The target is a DUF1330 domain-containing protein.

Target sequence: MSKGYWVVAYRSISDPAKSAAYVKLAVPVVEKAKGRFLTLGGQVVAHEAGVAERTVVIEFDSFELAVATHDSEDYQKALTVLGDGADRDFRIVEGAD

Starting nanobody, numbered sequentially along the chain: EVKLVESGGGLVQPGGSLRLSCAASGFDFDLYLLGWYRQTPGKQRDLVADILTGNFKRYGDSVKGRFTISRDNTKNTVYLQMNSLKPEDTAVYYCAAKSLVPSGERYWGQGTQVTVSS

In silico complex, binder last:
């Protein structure tokens, strides 16, 4: 069963208060789904079209679980709280295993 | 003002146990990655363990199975239970808090000495 990954590359954070409120709601959702933060607040080096902003990579036990976690009621509530407070390139991708 | 105060260090025999505590104040406890690092003279601080809201925990390879990190949100305290201590666990142990928003800021306590010897 292949792993699933959230790859969340921020382009900008325009409202830090909304971003903080989002994190308070989103982190417990990820933890309840047994997501594993592979990156969290580390240094970012950007090349080509990349942006040297916050980049979060989360591993889930399956691609289906990664998708279901994003689509869950509790995560969608967290997204409503984030609103337009950040601009993100958010991808869910199947692992090579 | 972010403030981290460690306690519980000391001298212990090999095979013994210690419990470290870190009392935290001055920040929203839910917005930080909390953890413990340790340092021997002349070396960098190494991750011992860290914890988010309770389910995501990481451990350094040399302490897996022997150390347990936990947190108590009602007391704003993070704990490190250290069992089966070895002489190589001798170090200064630092409580650390890393901000999730904005990310990148890390705060340190003053450290507590743990010495494992006969």
């Amino acid at each position: 069963m292949s792993k699933g990954y959230w790859v969340v590359a921020y382009r900008s954070i325009s409202d830090p208060a909304k971003s903080a409120a989002y994190v308070k709601l989103a982190v417990p959702v990820v933890e309840k789904a047994k997501g594993r933060f592979l990156t969290l607040g580390g240094q970012v080096v950007a090349h080509e079209a990349g942006v040297a902003e916050r980049t979060v990579v989360i591993e889930f036990d399956s691609f289906e679980l990664a998708v279901a976690t994003h689509d869950s009621e509790d995560y969608q509530k967290a997204l409503t709280v984030l609103g337009d407070g950040a601009d993100r390139d958010f991808r869910i991708v199947e692992g090579a295993d | 003002e972010v403030k981290l105060v460690e306690s519980g260090g000391g001298l212990v025999q090999p095979g013994g146990s210690l419990r470290l505590s870190c009392a935290a104040s001055g920040f929203d406890f839910d917005l930080y990655l909390l953890g413990w690092y340790r340092q021997t003279p002349g070396k960098q601080r190494d991750l011992v363990a860290d914890i988010l809201t309770g389910n995501f925990k990481r451990y350094g390879d040399s302490v897996k199975g022997r150390f347990t990190i936990s947190r108590d949100n009602t007391k704003n305290t993070v704990y490190l239970q250290m069992n089966s201590l070895k002489p190589e666990d001798t170090a200064v142990y630092y409580c650390a808090a890393k901000s999730l928003v904005p990310s990148g800021e890390r705060y340190w306590g003053q450290g507590t000495q743990v010495t494992v010897s006969s």

All structures and outcomes are computed rather than measured, each effect coming from a comparison of predicted interfaces.

## Variant 1

T53Y/K98W/L100W scores below the starting design, which remains the reference. Before mutation, Thr53 hydrogen-bonds to target Glu31, Lys98 bonds to the target backbone at Leu40 and Gly41, and Leu100 rests against target Val23 and Leu40. The variant cannot be placed reliably, so crowding by the aromatic rings and loss of polar contacts are only plausible explanations.

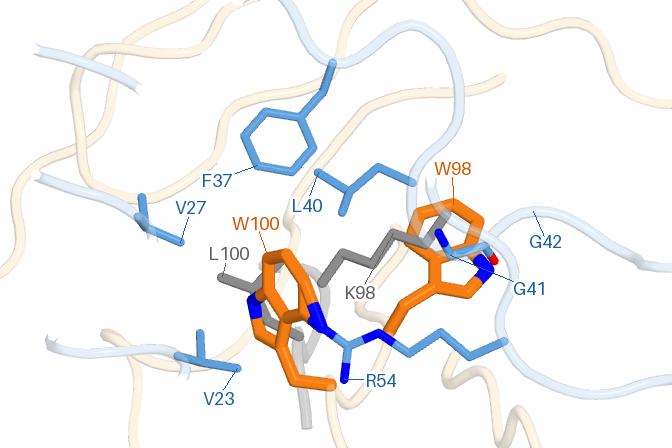
L100W and K98W, with old side chains in gray and new ones in orange, near target Val23, Leu40, Gly41 and Arg54 in blue. Dashes in these pictures mark polar contacts in a single prediction; a bond that most other predictions lack is treated as absent in the text.

## Variant 2

With K98Q/P102I/S103D, the modelled interface improves. Ser103 in CDR3 simply lies against target Gly41, whereas Asp103 keeps that contact and adds a salt bridge to target Arg54. Gln98 retains a hydrogen bond to the backbone of target Leu40, and neither proline nor isoleucine at 102 engages the target consistently. The new charge pair is the likeliest source of the gain, although it is not tested alone. All three mutations enter the reference.

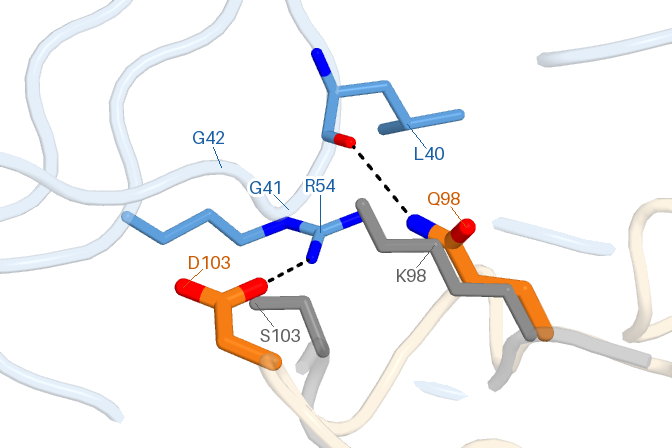
S103D and K98Q beside target Leu40, Gly41, Gly42 and Arg54.

## Variant 3

L52H/G54H/L100E is predicted to weaken binding greatly. In the reference, Leu52 covers target Val27 and Phe37, Leu100 meets target Val23 and Leu40, and Gly54 only grazes target Glu31. No dependable complex emerges for the variant. Polar or charged groups are costly to bury against hydrophobic side chains, which could explain the result of replacing both leucines.

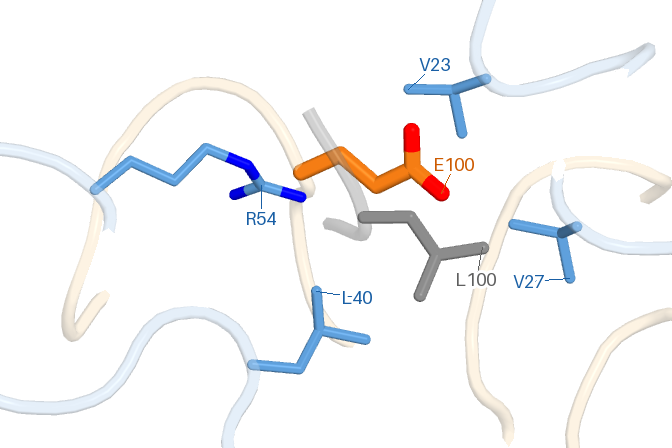
L100E, overlaid on the reference pose, with target Val23, Val27, Leu40 and Arg54.

## Variant 4

The modelled interface deteriorates with L31V/T53V/D103P. The shorter Val31 no longer reaches target Val23. Val53 touches target Val27 but lacks the threonine hydroxyl, and hydrogen bonding to target Glu31 disappears at this position. Pro103 lies against target Val44, Glu53 and Arg54 without a salt bridge. The added nonpolar contact apparently fails to repay the lost polar interactions.

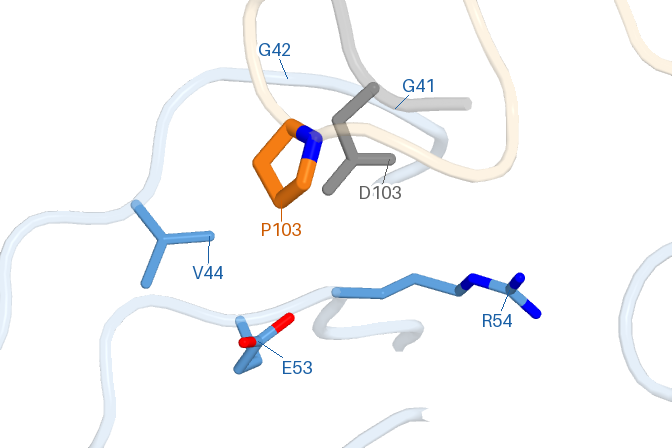
D103P among target Gly41, Val44, Glu53 and Arg54.

## Variant 5

L31I/V101L/D103N is expected to hurt binding. Ile31 keeps contact with target Lys24 but leaves Ala20 and Val23 on the same helix. Leu101 preserves the contacts of valine and adds a backbone hydrogen bond to target Arg54. Neutral Asn103 trades the salt bridge for a bond to the backbone of target Glu53. The missing charge, the thinner helix coverage or both may outweigh the new bonds.

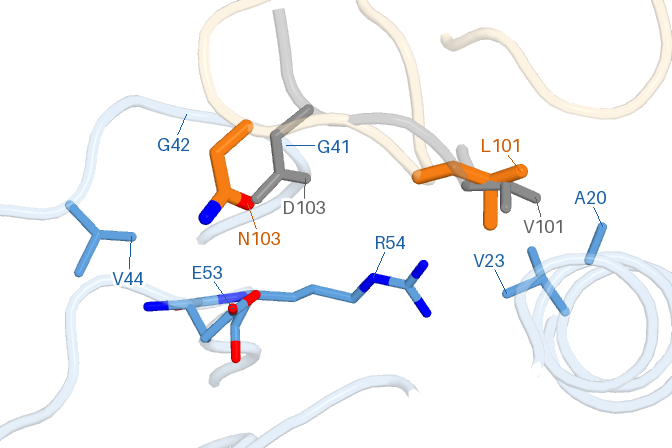
D103N and V101L with target Ala20, Val23, Glu53 and Arg54.

## Variant 6

N55S/F56Y/E105L scores above the reference and replaces it. Asn55 in CDR2 only brushes target Glu31, while Ser55 bonds to it through the backbone, perhaps because a smaller side chain lets the loop settle closer. Tyr56 reproduces the contacts of phenylalanine with target Glu31 and Arg36, and position 105 has no persistent partner before or after. The new bond is the visible difference, but any of the three mutations may contribute.

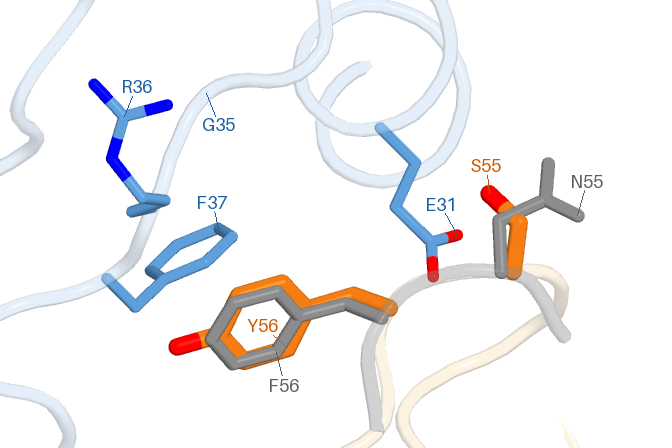
F56Y and N55S next to target Glu31, Gly35, Arg36 and Phe37.

## Variant 7

D30I/L52R/L100T/I102F scores far below the new reference. Asp30 and Ile102 have little or no contact to lose, whereas Leu52 and Leu100 sit on the hydrophobic surface formed by target Val23, Val27, Phe37 and Leu40. Arginine would bring charge to that surface, and threonine would cover less of it. This remains an inference, since the variant's binding position is unresolved.

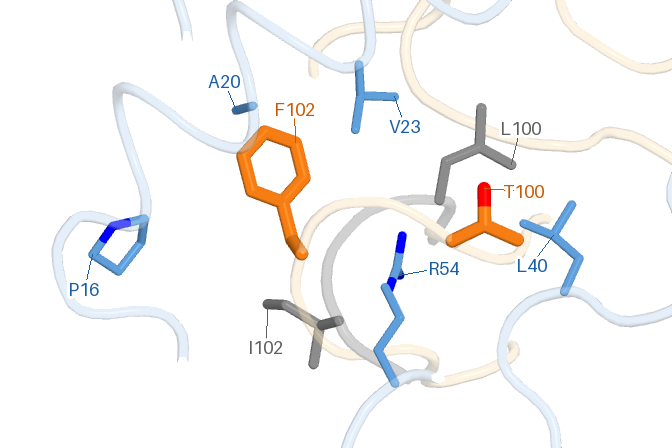
L100T and I102F, superposed on the reference pose, near target Pro16, Val23, Leu40 and Arg54.

## Variant 8

With L31T/T53Q/Y56H, the modelled interface deteriorates sharply. Thr31 puts a hydroxyl at a largely nonpolar site and loses target Ala20. Gln53 reaches target Pro28 but bonds to target Glu31 through its backbone instead of its side chain, and Ser55 loses its bond to that glutamate. His56, however, gains a hydrogen bond to the backbone of target Phe37. These mixed changes only partly explain so large a decline.

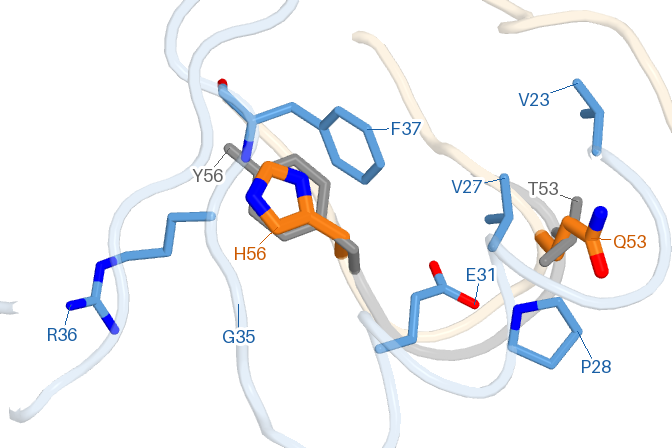
Y56H and T53Q with target Val27, Pro28, Glu31, Arg36 and Phe37.

## Variant 9

D28L/L52E/V101G/D103I is expected to hurt binding severely. It removes the charges that pair Asp28 with target Lys24 and Asp103 with target Arg54. It also deletes the Val101 side chain lying against target Ala20 and Val23, and introduces a carboxylate where Leu52 adjoins target Val27, Phe37 and the acidic Glu31. Each change is plausibly harmful, but no trustworthy arrangement of the chains is available to distinguish them.

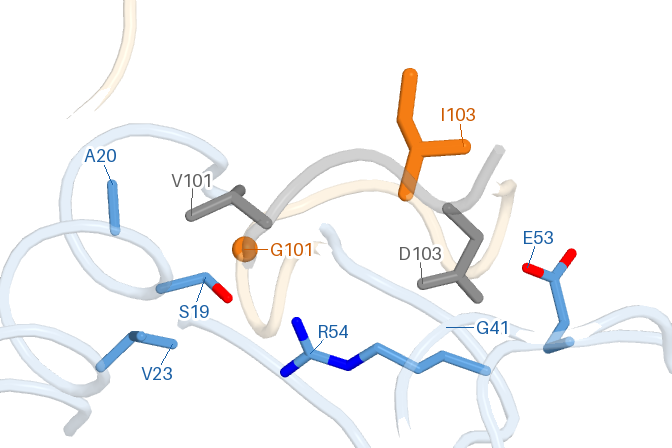
V101G and D103I with target Ala20, Val23, Gly41 and Arg54.

## Variant 10

S55N/Y56V/D103Q is predicted to weaken binding. Positions 55 and 56 both lose their backbone bonds to target Glu31, and the small Val56 does not reach target Arg36. Gln103 bonds to the target backbone at Gly42 and Arg54, but the salt bridge goes, as does the bond from Leu100 to that arginine. As with asparagine, a neutral amide may be an incomplete substitute, although the CDR2 losses could matter as much.

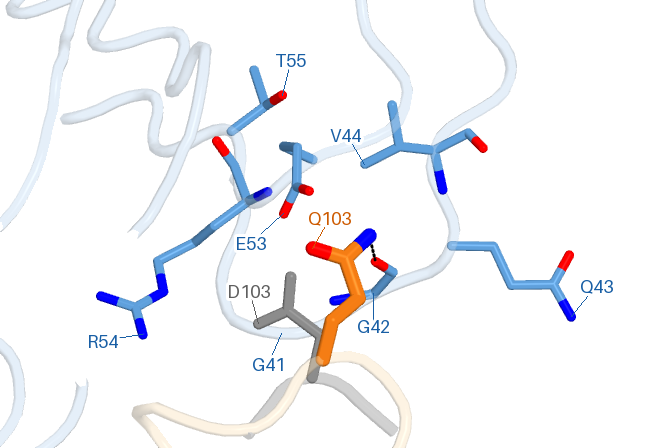
D103Q beside target Gly42, Val44, Glu53 and Arg54.

## Variant 11

L31V/L34M/S55T scores below the reference. Val31 holds target Val23 and Lys24 but gives up Ala20, and position 34 has no stable target contact as leucine or methionine. Thr55 adds a side-chain hydrogen bond to target Glu31, while the neighbouring binder residue Gly54 loses its backbone bond there. With gains and losses so similar, the contacts offer no clear cause.

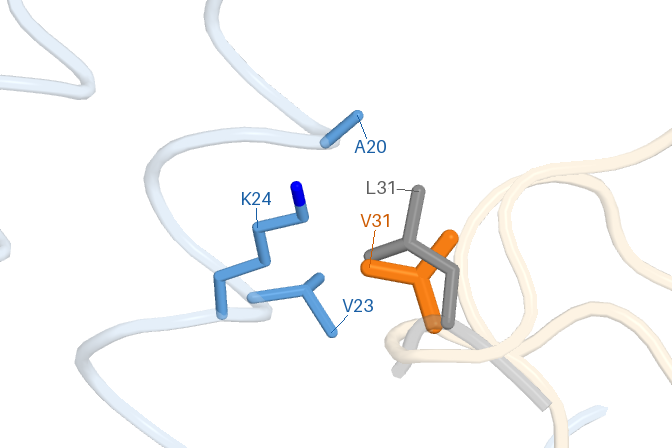
L31V facing target Ala20, Val23 and Lys24.

## Variant 12

The modelled interface also deteriorates with L31V/S55T/Y56F/D103P. The nanobody shifts, so that Pro103 lies along target Gln43, Val44, Glu53 and Arg54, and Phe56 reaches target Phe37 and Leu40. Thr55 bonds to target Glu31 through its side chain. Along the target helix, however, Val31 retains only a faint contact with Ala20, Thr53 leaves Val27 and Leu100 leaves Val23. This withdrawal, together with the lost salt bridge at 103, probably outweighs the gains.

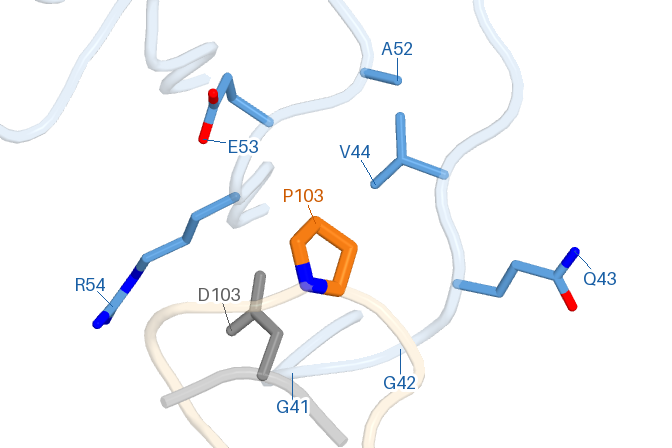
D103P with target Gln43, Val44, Glu53 and Arg54.

## Variant 13

L31F/Q98S/L100Y is predicted to weaken binding substantially. Leu31 and Leu100 both touch target Val23 in the reference, and rigid aromatic rings may not fit in their place. Serine may also be too short to reach the backbone of target Leu40 as Gln98 does. The prediction settles on no convincing complex, echoing the earlier variant with tryptophan at 100.

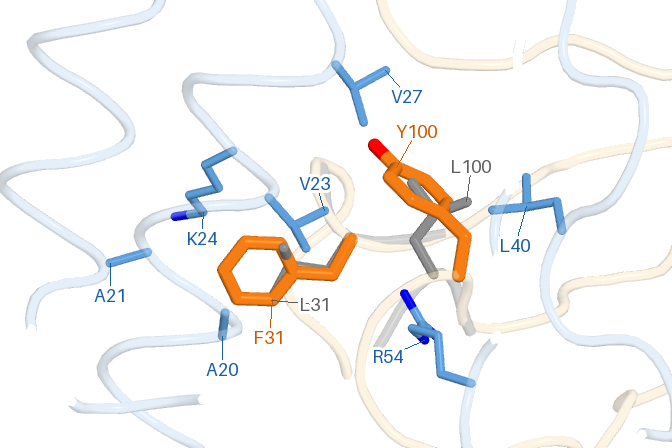
L100Y and L31F, overlaid on the reference pose, near target Ala20, Val23, Lys24 and Leu40.

## Variant 14

D30R/L52V/T53D scores far below the reference. Asp53 would place a negative charge where threonine hydrogen-bonds to target Glu31, and Arg30 a positive one near target Lys24. Valine would offer target Val27 and Phe37 less surface than Leu52 does. Repulsion and poorer packing are reasonable suspects, though the variant's placement is too uncertain to confirm either.

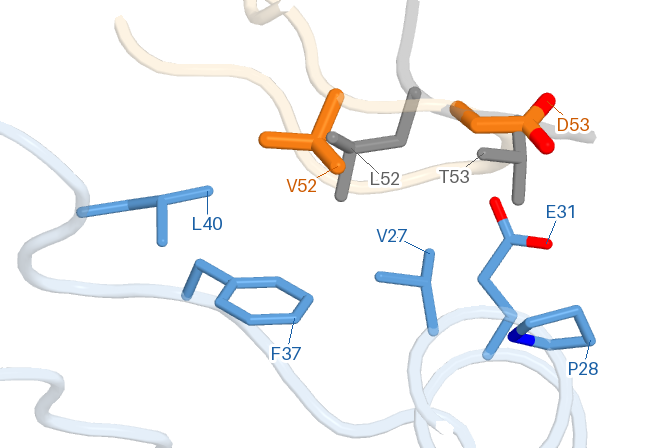
L52V and T53D with target Val27, Glu31, Phe37 and Leu40.

## Variant 15

D30S/Y56I/D103S is expected to hurt binding. Ser30 stays as marginal to target Lys24 as aspartate is. Ile56 exchanges target Arg36 for Phe37, and binder residues 54 to 56 lose their backbone bonds to target Glu31, although the Ser55 side chain gains one. Ser103 bonds to the backbone of target Gly42 but cannot pair with the charge of Arg54. The decline may therefore arise in either CDR2 or CDR3.

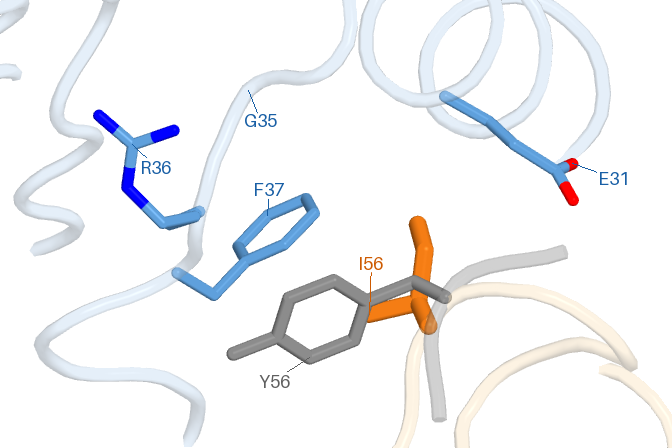
Y56I beside target Glu31, Gly35, Arg36 and Phe37.

## Variant 16

With L31V/L34M/L52F/G54K, the modelled interface improves, and all four mutations pass into the reference. Phe52 spans target Val27, Phe37 and now Leu40, while Tyr56 moves from target Glu31 onto Phe37 and Leu40. Val31 keeps the helix contacts of leucine, and Met34 has no regular partner. Lys54 merely skims target Glu31, and the backbone bonds from positions 54 to 56 disappear. In this complex Asp103 also lacks its salt bridge and lies near target Glu53.

Because L31V and L34M also occur in the less favourable variant 11, fuller hydrophobic burial around Phe52 is the most attractive explanation, although no variant isolates it.

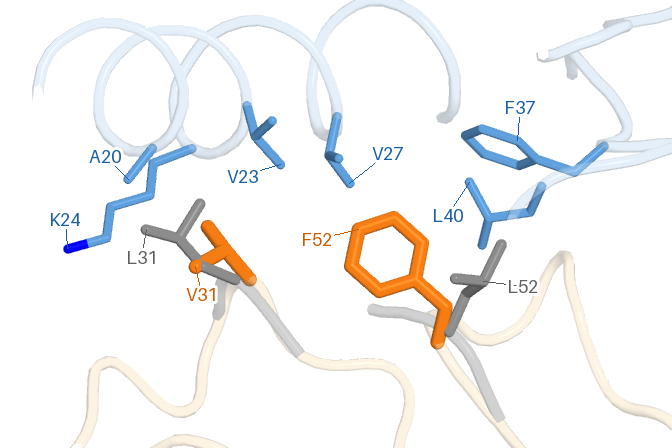
L52F and L31V, with the previous binder laid onto the new pose, near target Ala20, Val23, Val27, Phe37 and Leu40.

## Variant 17

V31I/L100D/V101I scores below this reference. Ile31 meets the same target residues as valine. Asp100 forms a salt bridge with target Arg54 but sacrifices the backbone bond to it and the contact with target Leu40. Position 101 moves from target Pro16, Ser19 and Ala20 to Val23 and Arg54, and Ile102 leaves target Pro16. The new charge pair seems insufficient to offset the lost packing.

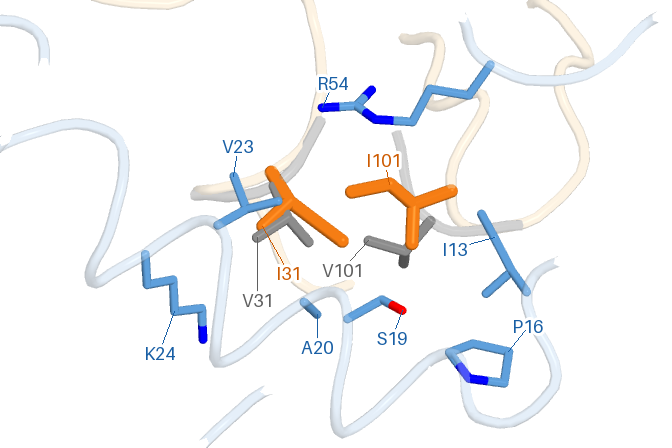
V101I and V31I with target Pro16, Ala20, Val23, Lys24 and Arg54.

## Variant 18

Q98L/I102F/D103S is predicted to weaken binding markedly. Leu98 still touches target Gly41, but its side chain cannot hydrogen-bond to the backbone there. Phe102 keeps the contact with target Pro16, and Ser103 removes a like charge beside target Glu53, which would ordinarily help. Covering a backbone polar group without a bonding partner may be the cost, but the contacts do not fully explain its size.

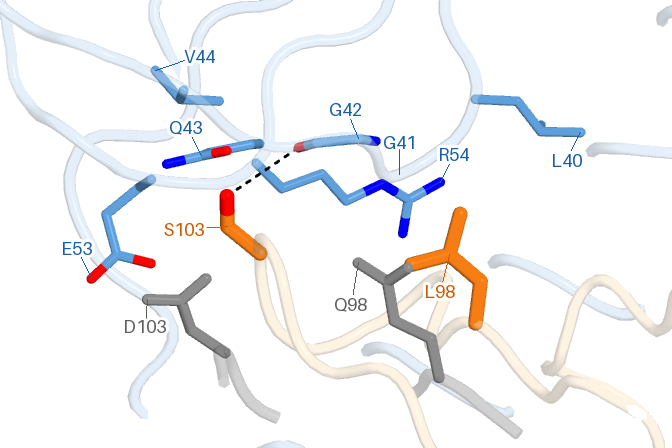
D103S and Q98L near target Leu40, Gly41, Glu53 and Arg54.

## Variant 19

With V31L/F52L/Y56L/L100D, the modelled interface deteriorates greatly, and no reliable binding geometry is found. Leucines at 31 and 52 are tolerated in earlier references, but here both CDR2 rings covering target Phe37 and Leu40 are removed together. Asp100 also replaces a further hydrophobic partner of target Leu40. The combined loss probably leaves too little to anchor the nanobody on this patch.

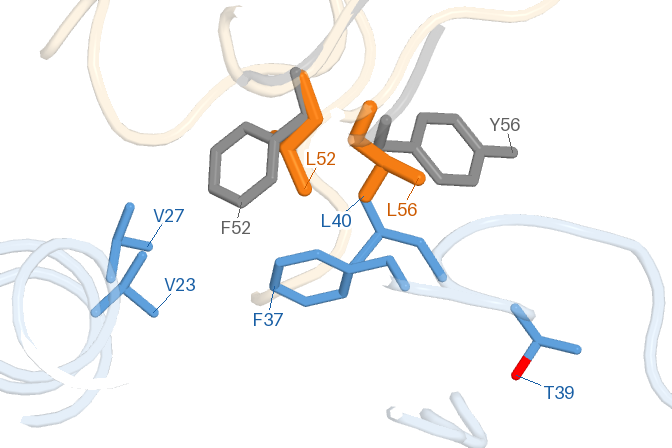
Y56L and F52L, superposed on the reference pose, with target Val27, Phe37 and Leu40.

## The resulting design and the target's preferences

The best design is variant 16: EVKLVESGGGLVQPGGSLRLSCAASGFDFDVYLMGWYRQTPGKQRDLVADIFTKSYKRYGDSVKGRFTISRDNTKNTVYLQMNSLKPEDTAVYYCAAQSLVIDGLRYWGQGTQVTVSS

It carries L31V/L34M/L52F/G54K/N55S/F56Y/K98Q/P102I/S103D/E105L, accumulated from variants 2, 6 and 16. It scores far above the starting nanobody, and its interface is predicted with moderate confidence.

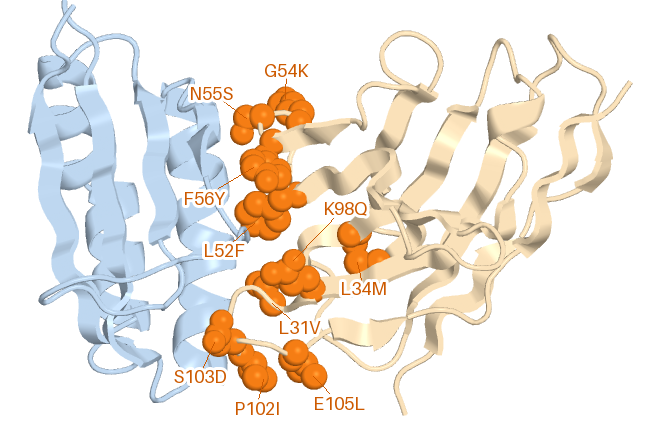
The whole final complex, with the target in pale blue, the binder in pale orange and side chains that differ from the start as orange spheres.

Since mutations are always tested in groups, preferences at single positions are inferred. The predictions chiefly favour hydrophobic coverage of target Val27, Phe37 and Leu40, supplied by aromatic rings at binder positions 52 and 56 and leucine at 100. Every variant that replaces Leu100 scores below its reference. Along the target helix from Pro16 to Lys24, the favoured design uses aliphatic side chains: Val31, Val101 and Ile102.

Around this core, the predictions favour an acid at 28 for target Lys24, threonine at 53 for target Glu31, and a hydrogen-bond donor such as glutamine at 98 for the target backbone at Leu40 and Gly41. Aspartate is preferred at 103, although its salt bridge is absent from the final model and cannot be the whole reason. The predictions argue against polar or charged residues at 52 and 100, bulky rings at 100, nonpolar residues at 98, and like charges facing target Lys24 or Glu31.